The target is a Roadblock/LAMTOR2 domain-containing protein from Tylenchomorpha.

Target sequence: MLKTRALDAFLGEVVGGGVAGIVLFNKDGLTVSRALDNSRGGGNVYSALLANIWETFERHGVRDELKEVVIGCENGTVVLTRVASMLLAVLGTEDAPLGVLLVKLHALVDQLKIPLSAIST

Starting nanobody binder, numbered sequentially along its chain: EVQLVESGGGVVQPGGSLRLSCAASGFTSSPYSTAWYRQAAGIERELIASIYSNGLFVYVDSVKGRFTISRDNSENTMYLQMNSLRAEDTGLYYCARYESDPGFASYWGQGTLVTVSS

Modelled complex:
């Protein structure tokens, strides 16, 4: 099982350059690890909402397995995906291009898939 | 009486665009969540985009960057702008409205048909 501090530090290396934060959480919405810009709080509150959004779209998807969800709001874009048994969100700044966020999301998935599979069934 | 009426469907070539409308009547002016679903022949309805009551816009990967959901509360109308249409986008498009959280739509329209073919 990965240590939370090591995971937080790893995620922290990705923050910046359009990335305001990264949150790793379970499908019940409980945060496992995060790295946030100083201006971001309430990671558990975000995780519960994001988990609900993922479940809603996953439940009502029929053509392909849900790969990722894009969420737009006034203060930026959130890209959300599943990795192993968990959910990973990359929080973008207002000016961050979607393509940059998706590249960083996919890179994180590639790096986290094996380690996180060791703690899930 | 609460009603949702979709319009704007039609036949379009691959790469083309359509704008769907969902006119709502009989609802209050309270904040609400709404969504677009699509249904291809022989499959269950698929949720593709939502507007949450808190202002979030949510899209599945299959339509991200191509479709834009929006709403005009003064006209009680929701829209789906569909660009770069593909053959796999063919289907019946429904708008839906939720009384509470998204997940169980309380009201449905009759659907508008979109056909993407040469």
């Amino acid at each position: 099982m990965l240590k939370t501090r090591a995971l937080d530090a790893f995620l922290g290396e990705v923050v910046g350059g359009g990335v305001a934060g990264i949150v790793l959480f379970n499908k019940d919405g409980l945060t496992v690890s995060r790295a946030l810009d100083n201006s971001r709080g309430g990671g558990n509150v975000y995780s519960a909402l994001l988990a609900n959004i993922w479940e809603t779209f996953e439940r009502h998807g029929v053509r392909d397995e849900l790969k990722e969800v894009v969420i737009g709001c006034e203060n930026g874009t959130v890209v959300l995906t599943r990795v192993a048994s968990m959910l990973l969100a990359v929080l973008g700044t207002e000016d961050a291009p979607l393509g940059v966020l998706l590249v960083k999301l996919h890179a994180l998935v590639d790096q986290l898939k094996i380690p996180l599979s060791a703690i899930s069934t | 009486e609460v009603q949702l009426v979709e319009s704007g469907g039609g036949v379009v070539q691959p790469g083309g665009s359509l704008r769907l409308s969902c006119a709502a009547s009989g609802f209050t002016s309270s904040p609400y969540s709404t969504a677009w679903y699509r249904q291809a022949a022989g499959i269950e309805r698929e949720l593709i985009a939502s507007i949450y009551s808190n202002g979030l816009f949510v899209y599945v990967d299959s339509v991200k960057g191509r479709f834009t959901i929006s709403r005009d509360n003064s006209e009680n109308t929701m829209y789906l702008q569909m660009n770069s249409l593909r053959a796999e986008d063919t289907g019946l498009y429904y708008c839906a409205r939720y009384e509470s959280d998204p997940g169980f739509a309380s009201y449905w329209g009759q659907g508008t048909l979109v056909t993407v073919s040469s």

All structures and binding outcomes here are computed, not measured.

## Mutant 1

Binder Y52 rests against target I53, binder G55 grazes target G72, and binder F57 makes a backbone hydrogen bond to that glycine. Is predicted binding lower or higher after Y to I at position 52, G to S at position 55 and F to W at position 57?

Prediction: Much lower. No reliable bound arrangement emerges, so contacts cannot show which substitution is responsible. The starting binder remains the reference, the design to beat.

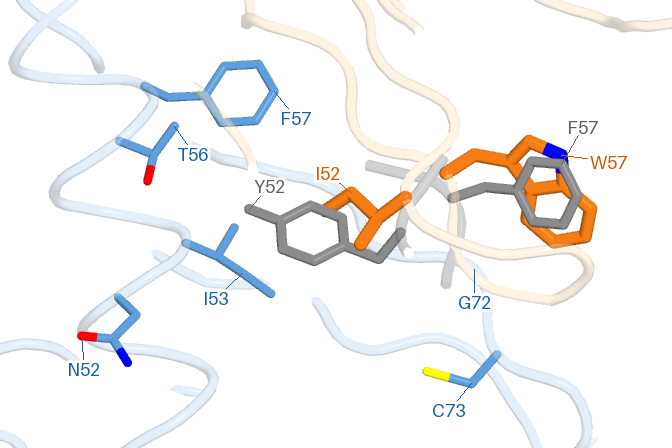
Y to I at position 52 and F to W at position 57 near target I53 and G72, with old side chains gray, new ones orange and target residues blue. Here and below, any dashes link polar atoms that lie close in one sampled model; the text goes by what most predictions agree on, which may be fewer bonds.

## Mutant 2

Binder V58 nestles against target F57 and I71, P102 skims target N52 and T56, and G103 has a backbone hydrogen bond to target H60. With V to Y at position 58, P to N at position 102 and G to S at position 103, would the modelled binder hold on more firmly?

Prediction: No, far less firmly. Its placement becomes uncertain. Tyrosine may be too large for the hydrophobic space that valine occupies.

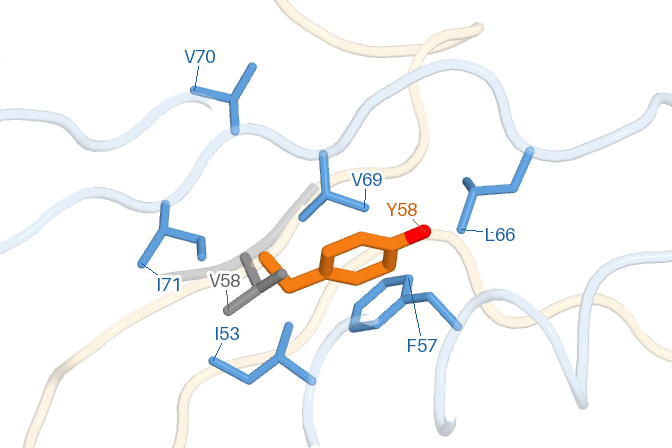
V to Y at position 58, overlaid on the reference pose near target F57 and I71.

## Mutant 3

Binder Y52 meets target I53, L56 lies against target L49, I71 and C73, and binder F57 pairs its backbone with target G72. How would computed binding shift with Y to V at position 52, L to G at position 56 and F to P at position 57?

Prediction: It would likely weaken sharply. No dependable complex forms. Glycine removes a hydrophobic side chain and proline cannot donate a backbone hydrogen bond, so either could undermine this part of CDR2.

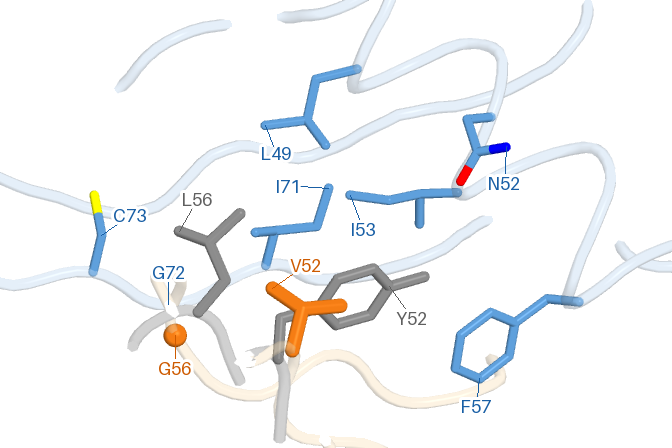
Y to V at position 52 and L to G at position 56, overlaid on the reference pose near target L49, I53 and I71.

## Mutant 4

This mutant carries L to I at position 56, F to K at position 57 and G to T at position 103. The old leucine contacts target L49, I71 and C73, while the other two make backbone hydrogen bonds to target G72 and H60, respectively. Does the set hurt or help predicted binding?

Prediction: It hurts greatly. The binder has no convincing placement. Isoleucine branches closer to the backbone than leucine and may fit the patch poorly.

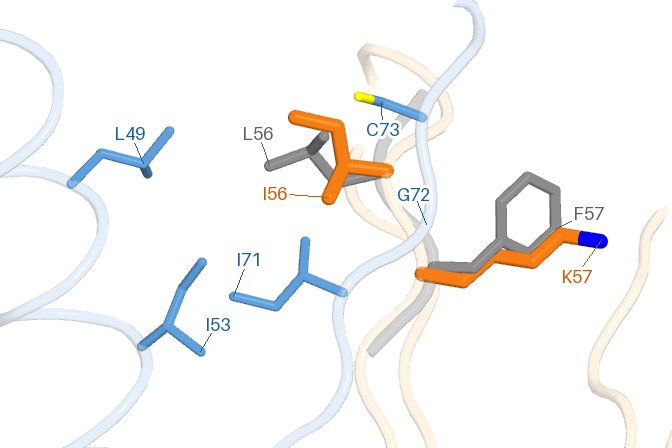
L to I at position 56 and F to K at position 57, overlaid on the reference pose near target I71, G72 and C73.

## Mutant 5

Binder F57 and G103 hydrogen-bond to target G72 and H60, respectively, while P102 only brushes target N52 and T56. Is modelled binding lower or higher after F to Y at position 57, P to F at position 102 and G to T at position 103?

Prediction: Higher, and all three substitutions enter the reference. Binder Y57 keeps the backbone bond and adds packing against target G72 and C73. F102 reaches target A48 and L49, while T103 loses the H60 bond and just grazes target N52.

The binder shifts, bringing its Y52 and D101 against target L49 but losing the backbone bond between its Y59 and target V70. Better burial of hydrophobic L49 may explain the gain, though no substitution can be credited alone.

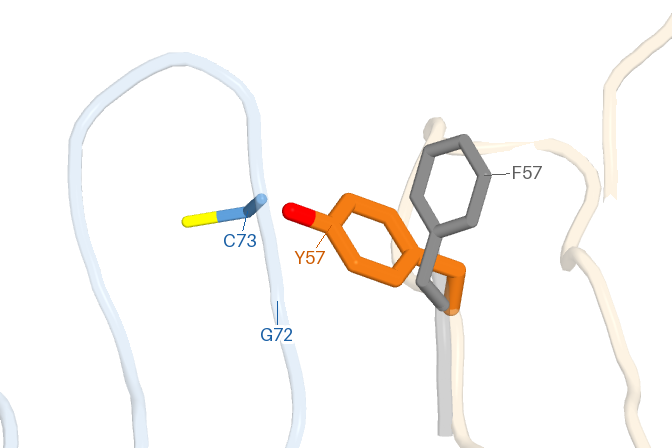
F to Y at position 57 beside target G72 and C73.

## Mutant 6

Binder Y52 now covers target L49 and I53, and L56 contacts target L49, I71 and C73. With Y to L at position 52 and L to I at position 56, would the modelled binder hold on more firmly?

Prediction: No, much less firmly. The complex is poorly defined. Both replacements are hydrophobic, which suggests that shape matters here as well as oiliness.

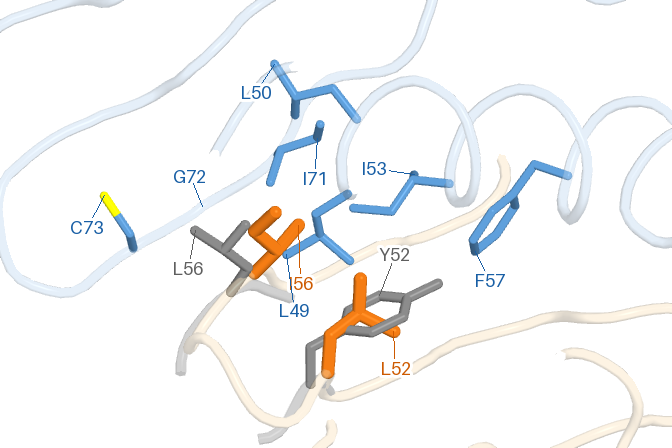
Y to L at position 52 and L to I at position 56, overlaid on the reference pose near target L49, I53 and I71.

## Mutant 7

Binder Y52 leans on target L49 and I53, Y57 lies along target G72 and C73, and Y98 skims target T56. How would predicted binding shift with Y to I at position 52, Y to T at position 57 and Y to L at position 98?

Prediction: It would probably fall steeply. No trustworthy pose results. The smaller side chains may fail to cover the surface that the rings at 52 and 57 bury.

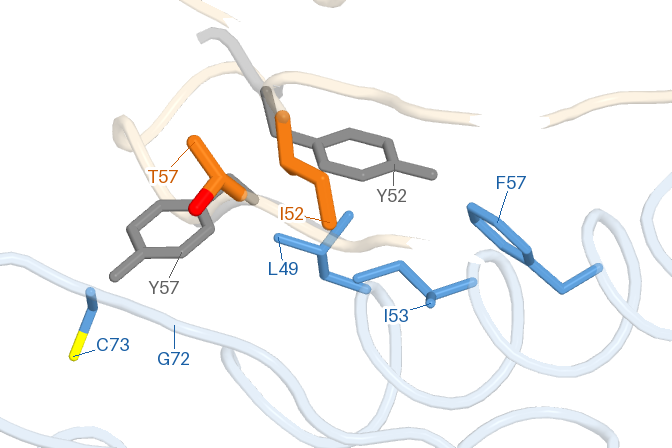
Y to I at position 52 and Y to T at position 57, overlaid on the reference pose near target I53 and G72.

## Mutant 8

Binder T34 has no lasting target contact, Y52 sits against target L49 and I53, and N54 brushes target Y46 and L49. Do T to M at position 34, Y to L at position 52 and N to S at position 54 hurt or help computed binding?

Prediction: They hurt badly. The new contacts cannot be trusted. Losing Y52 is a recurring suspect, although methionine could also disturb the nanobody's own packing.

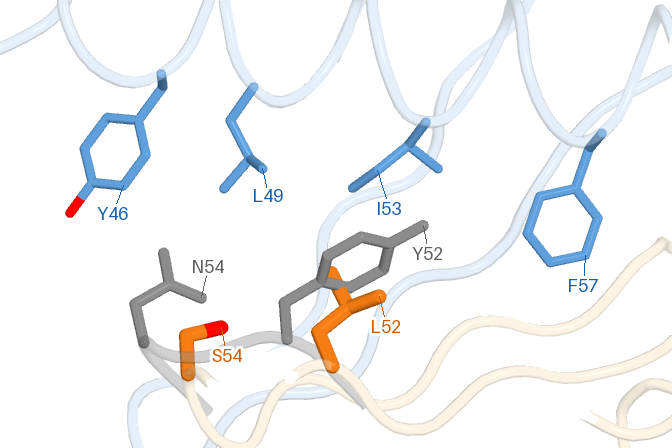
Y to L at position 52 and N to S at position 54 near target Y46, L49 and I53.

## Mutant 9

Binder N54 grazes target Y46 and L49, Y57 meets target G72 and C73, and F104 spans target E55, T56, R59 and H60. Is predicted binding lower or higher after N to S at position 54, Y to W at position 57 and F to Y at position 104?

Prediction: Lower. Binder S54 and Y104 make no steady contact, and W57 keeps its bond and packing with target G72 but leaves C73. As the pose shifts, binder Y59 regains its bond to target V70, but Y52 loses target L49 and L56 loses target I71. The lost hydrophobic packing may outweigh the gains.

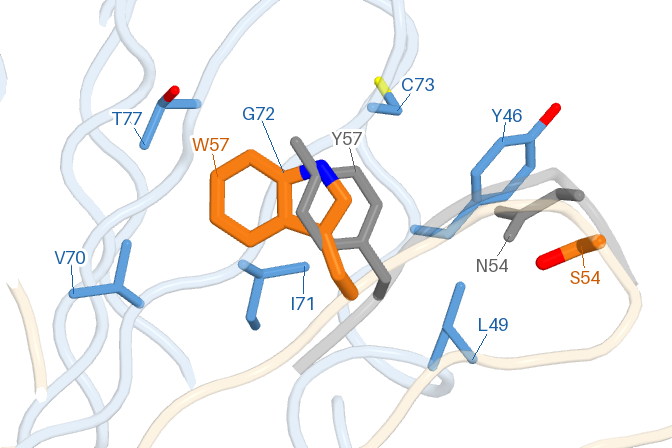
N to S at position 54 and Y to W at position 57 near target Y46, L49 and G72.

## Mutant 10

Binder V58 presses against target F57 and I71, G55 skims target G72 and C73, and Y59 brushes target F57 and V70. With G to T at position 55, V to I at position 58 and Y to M at position 59, would the modelled grip be firmer?

Prediction: No, far looser. The binder finds no clear placement. Extra bulk at 58 might crowd the pairing with the target's strand, but the other substitutions could contribute.

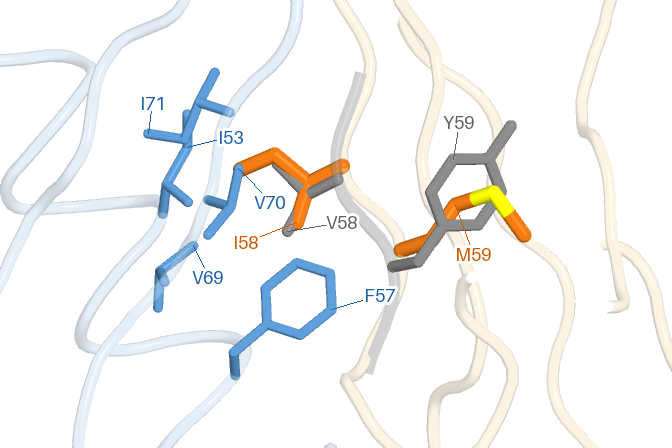
V to I at position 58 and Y to M at position 59, overlaid on the reference pose near target F57, V70 and I71.

## Mutant 11

Binder Y52 contacts target L49 and I53, while Y57 rests on target G72 and C73, which G55 only grazes. How would computed binding shift with Y to I at position 52, G to S at position 55 and Y to W at position 57?

Prediction: It would likely weaken greatly. As in mutant 1, these residues yield no credible complex, so the altered CDR3 apparently cannot compensate for them.

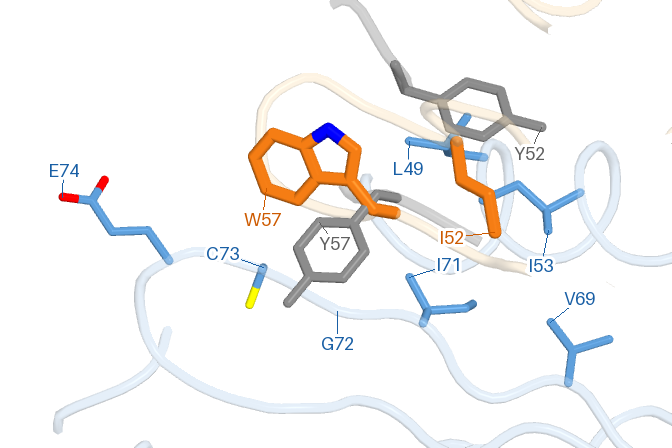
Y to I at position 52 and Y to W at position 57, overlaid on the reference pose near target L49, I53 and G72.

## Mutant 12

Binder Y57 lies against target G72 and C73, and D101 against target L49. Do Y to W at position 57 and D to G at position 101 hurt or help predicted binding?

Prediction: They hurt severely. Binder W57 again keeps the bond to target G72 but loses C73, and G101 makes no lasting contact. Binder Y52 also leaves target L49, and F102 leaves target A48. Glycine may loosen CDR3 and uncover this patch, a cost that the restored bond from Y59 to target V70 seems not to repay.

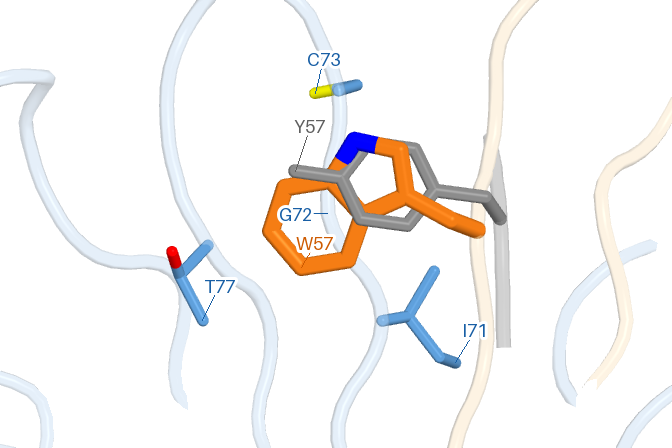
Y to W at position 57 near target I71, G72 and C73.

## Mutant 13

Binder L56 touches target L49, I71 and C73, Y57 pairs with target G72, and F104 covers target E55, T56, R59 and H60. Is modelled binding lower or higher after L to Y at position 56, Y to R at position 57 and F to T at position 104?

Prediction: Far lower. The bound arrangement is unresolved. A bulky tyrosine and a charged arginine may be poor matches for the largely uncharged surface beside CDR2.

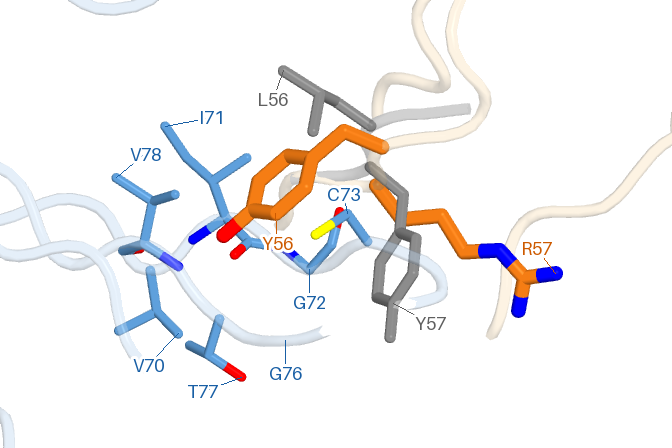
L to Y at position 56 and Y to R at position 57, overlaid on the reference pose near target I71, G72 and C73.

## Mutant 14

Binder S50 abuts target F57, while Y52 and L56 together cover target L49, I53, I71 and C73. With S to R at position 50, Y to F at position 52 and L to F at position 56, would the modelled binder hold on more firmly?

Prediction: No, much less firmly. There is no reliable pose to inspect. Arginine may force a long, charged side chain into a small space, and a ring at 56 may add crowding.

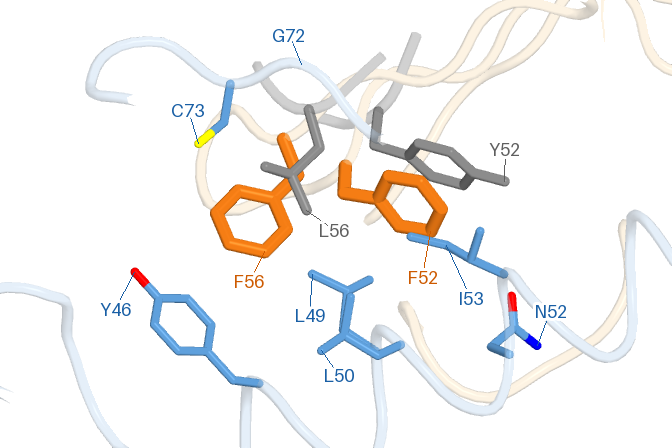
Y to F at position 52 and L to F at position 56 near target L49, I53 and C73.

## Mutant 15

Binder L56 contacts target L49, I71 and C73, and F102 contacts target A48 and L49. How would predicted binding shift with L to T at position 56 and F to I at position 102?

Prediction: It would probably drop sharply. The binder's position is left in doubt. Both side chains shrink, plausibly uncovering target L49 from two sides.

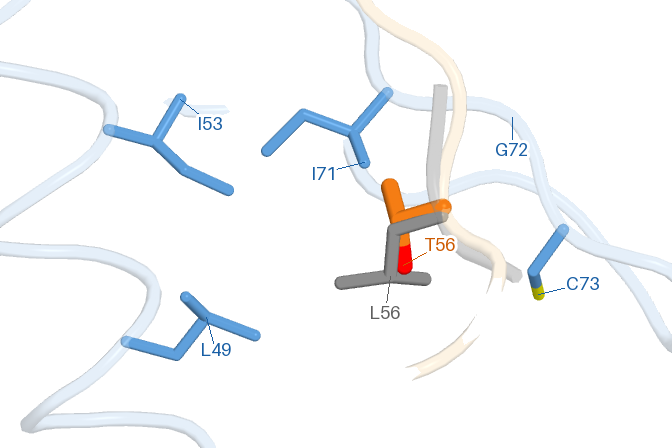
L to T at position 56, overlaid on the reference pose near target L49, I71 and C73.

## Mutant 16

Binder L56 sits among target L49, I71 and C73, whereas Y98 scarcely reaches target T56. Do L to D at position 56 and Y to F at position 98 hurt or help computed binding?

Prediction: They hurt greatly. No well-defined complex emerges. Aspartate is the likelier cause, since burying a charge among hydrophobic residues strips away water without supplying a replacement partner.

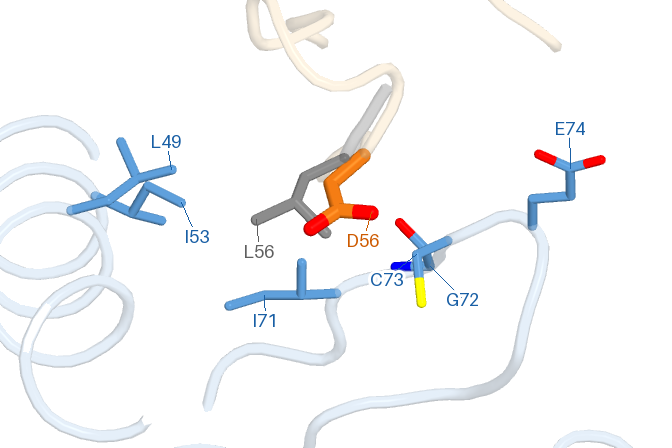
L to D at position 56, overlaid on the reference pose near target L49, I53 and I71.

## Mutant 17

Binder G55 brushes target G72 and C73, and F104 lies across target E55, T56, R59 and H60. Is predicted binding lower or higher after G to S at position 55 and F to D at position 104?

Prediction: Higher, and both substitutions join the reference. Binder S55 grazes target G72, and D104 lightly contacts target R59 and H60. The pose shifts, bringing framework Y37 onto target H60 and framework I43 and E46 onto target V62. Binder Y52 loses its packing with target L49, as does Y57 with target G72.

Aspartate may suit the positive charge of target R59, although no salt bridge appears. The framework contacts may matter too, and neither substitution is tested alone.

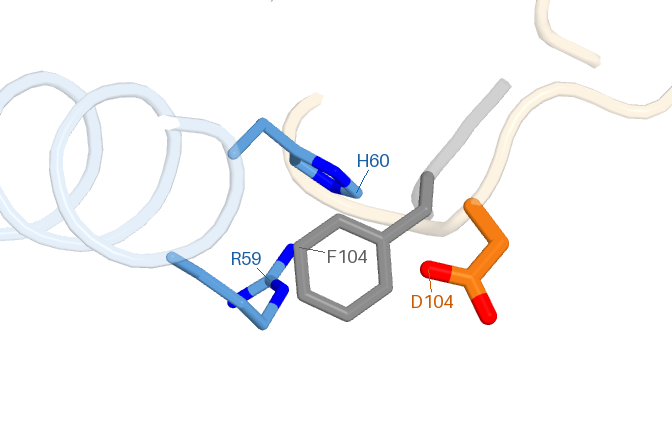
F to D at position 104 near target R59 and H60, with the old binder overlaid on the new pose.

## Mutant 18

Binder L56 still rests on target L49, I71 and C73, while A105 has no stable target contact. With L to I at position 56 and A to P at position 105, would the modelled grip be firmer?

Prediction: No, far looser. Binder I56 only skims target L49, I53, I71, G72 and C73, and P105 makes no steady contact, though T103 gains a backbone hydrogen bond to target H60. Isoleucine's branching probably spoils the close packing, but proline could also distort CDR3.

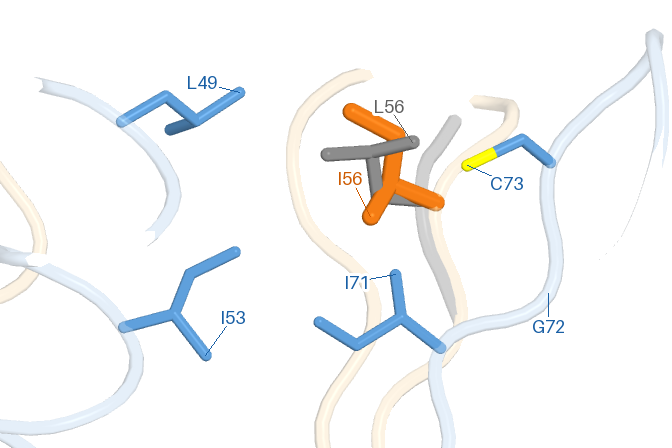
L to I at position 56 near target L49, I71 and C73.

## Mutant 19

Binder Y57 pairs its backbone with target G72, and D101 now has no persistent target contact. How would computed binding shift with Y to K at position 57 and D to G at position 101?

Prediction: It would likely weaken greatly. The binder cannot be placed reliably, and the old contacts do not explain why. An aromatic residue at 57 or aspartate at 101 may help maintain loop shape.

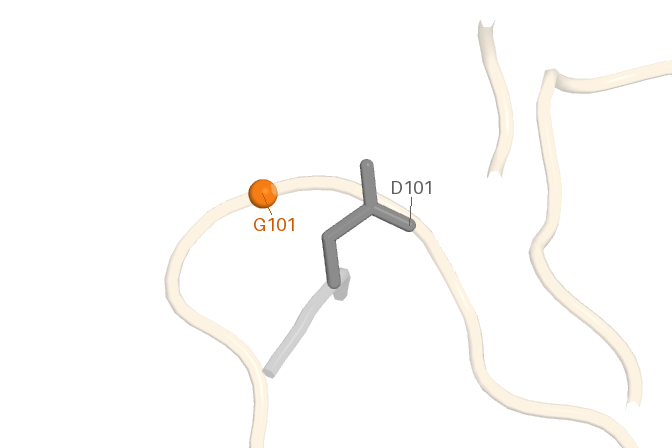
D to G at position 101, overlaid on the reference pose, with no target residue close enough to draw.

## Which design do the predictions favor?

Mutant 17 is the overall best, with far better predicted binding than the start and an interface modelled with moderate confidence. It carries G to S at position 55, F to Y at position 57, P to F at position 102, G to T at position 103 and F to D at position 104.

Final sequence: EVQLVESGGGVVQPGGSLRLSCAASGFTSSPYSTAWYRQAAGIERELIASIYSNSLYVYVDSVKGRFTISRDNSENTMYLQMNSLRAEDTGLYYCARYESDFTDASYWGQGTLVTVSS

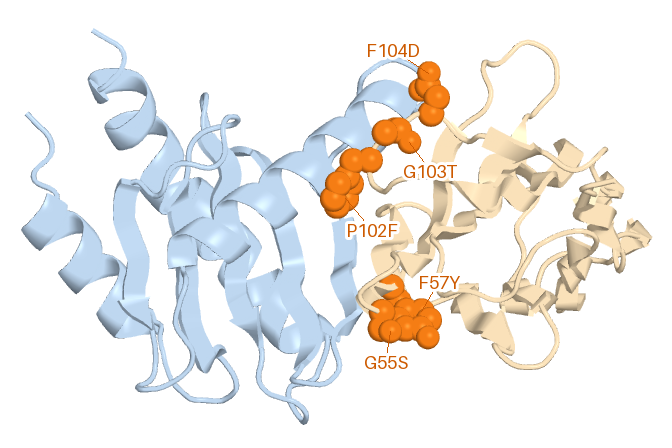
The final complex, with the target pale blue, the binder pale orange and side chains that differ from the start as orange spheres.

## What does this target want from a binder?

The predictions favor a binder that runs alongside the target's strand, with backbone hydrogen bonds from binder Y57, Y59 and D61 to target G72, V70 and E68, respectively. Hydrophobic side chains cover the surface between that strand and the neighboring helix. Binder L56 meets target L49, I71 and C73, V58 meets target I53, F57, V69 and I71, and F102 meets target L49, N52 and I53.

The framework supplies much of the rest, though these positions are never varied. Binder L47 contacts target T56, F57 and H60, binder Y37, I43 and E46 cover target H60 and V62, and binder K64 forms a salt bridge with target E68.

The favored side chains are leucine at 56, compact valine at 58, tyrosine at 52 and 57, and phenylalanine at 102, with small polar or acidic residues accepted at 55, 103 and 104. Every mutant that replaces Y52, L56 or V58 has much weaker predicted binding, even when the replacement is chemically similar. The predictions also argue against tryptophan, proline, threonine or a positive charge at 57, arginine at 50 and glycine at 101. Because every mutant combines substitutions, each of these preferences is an inference.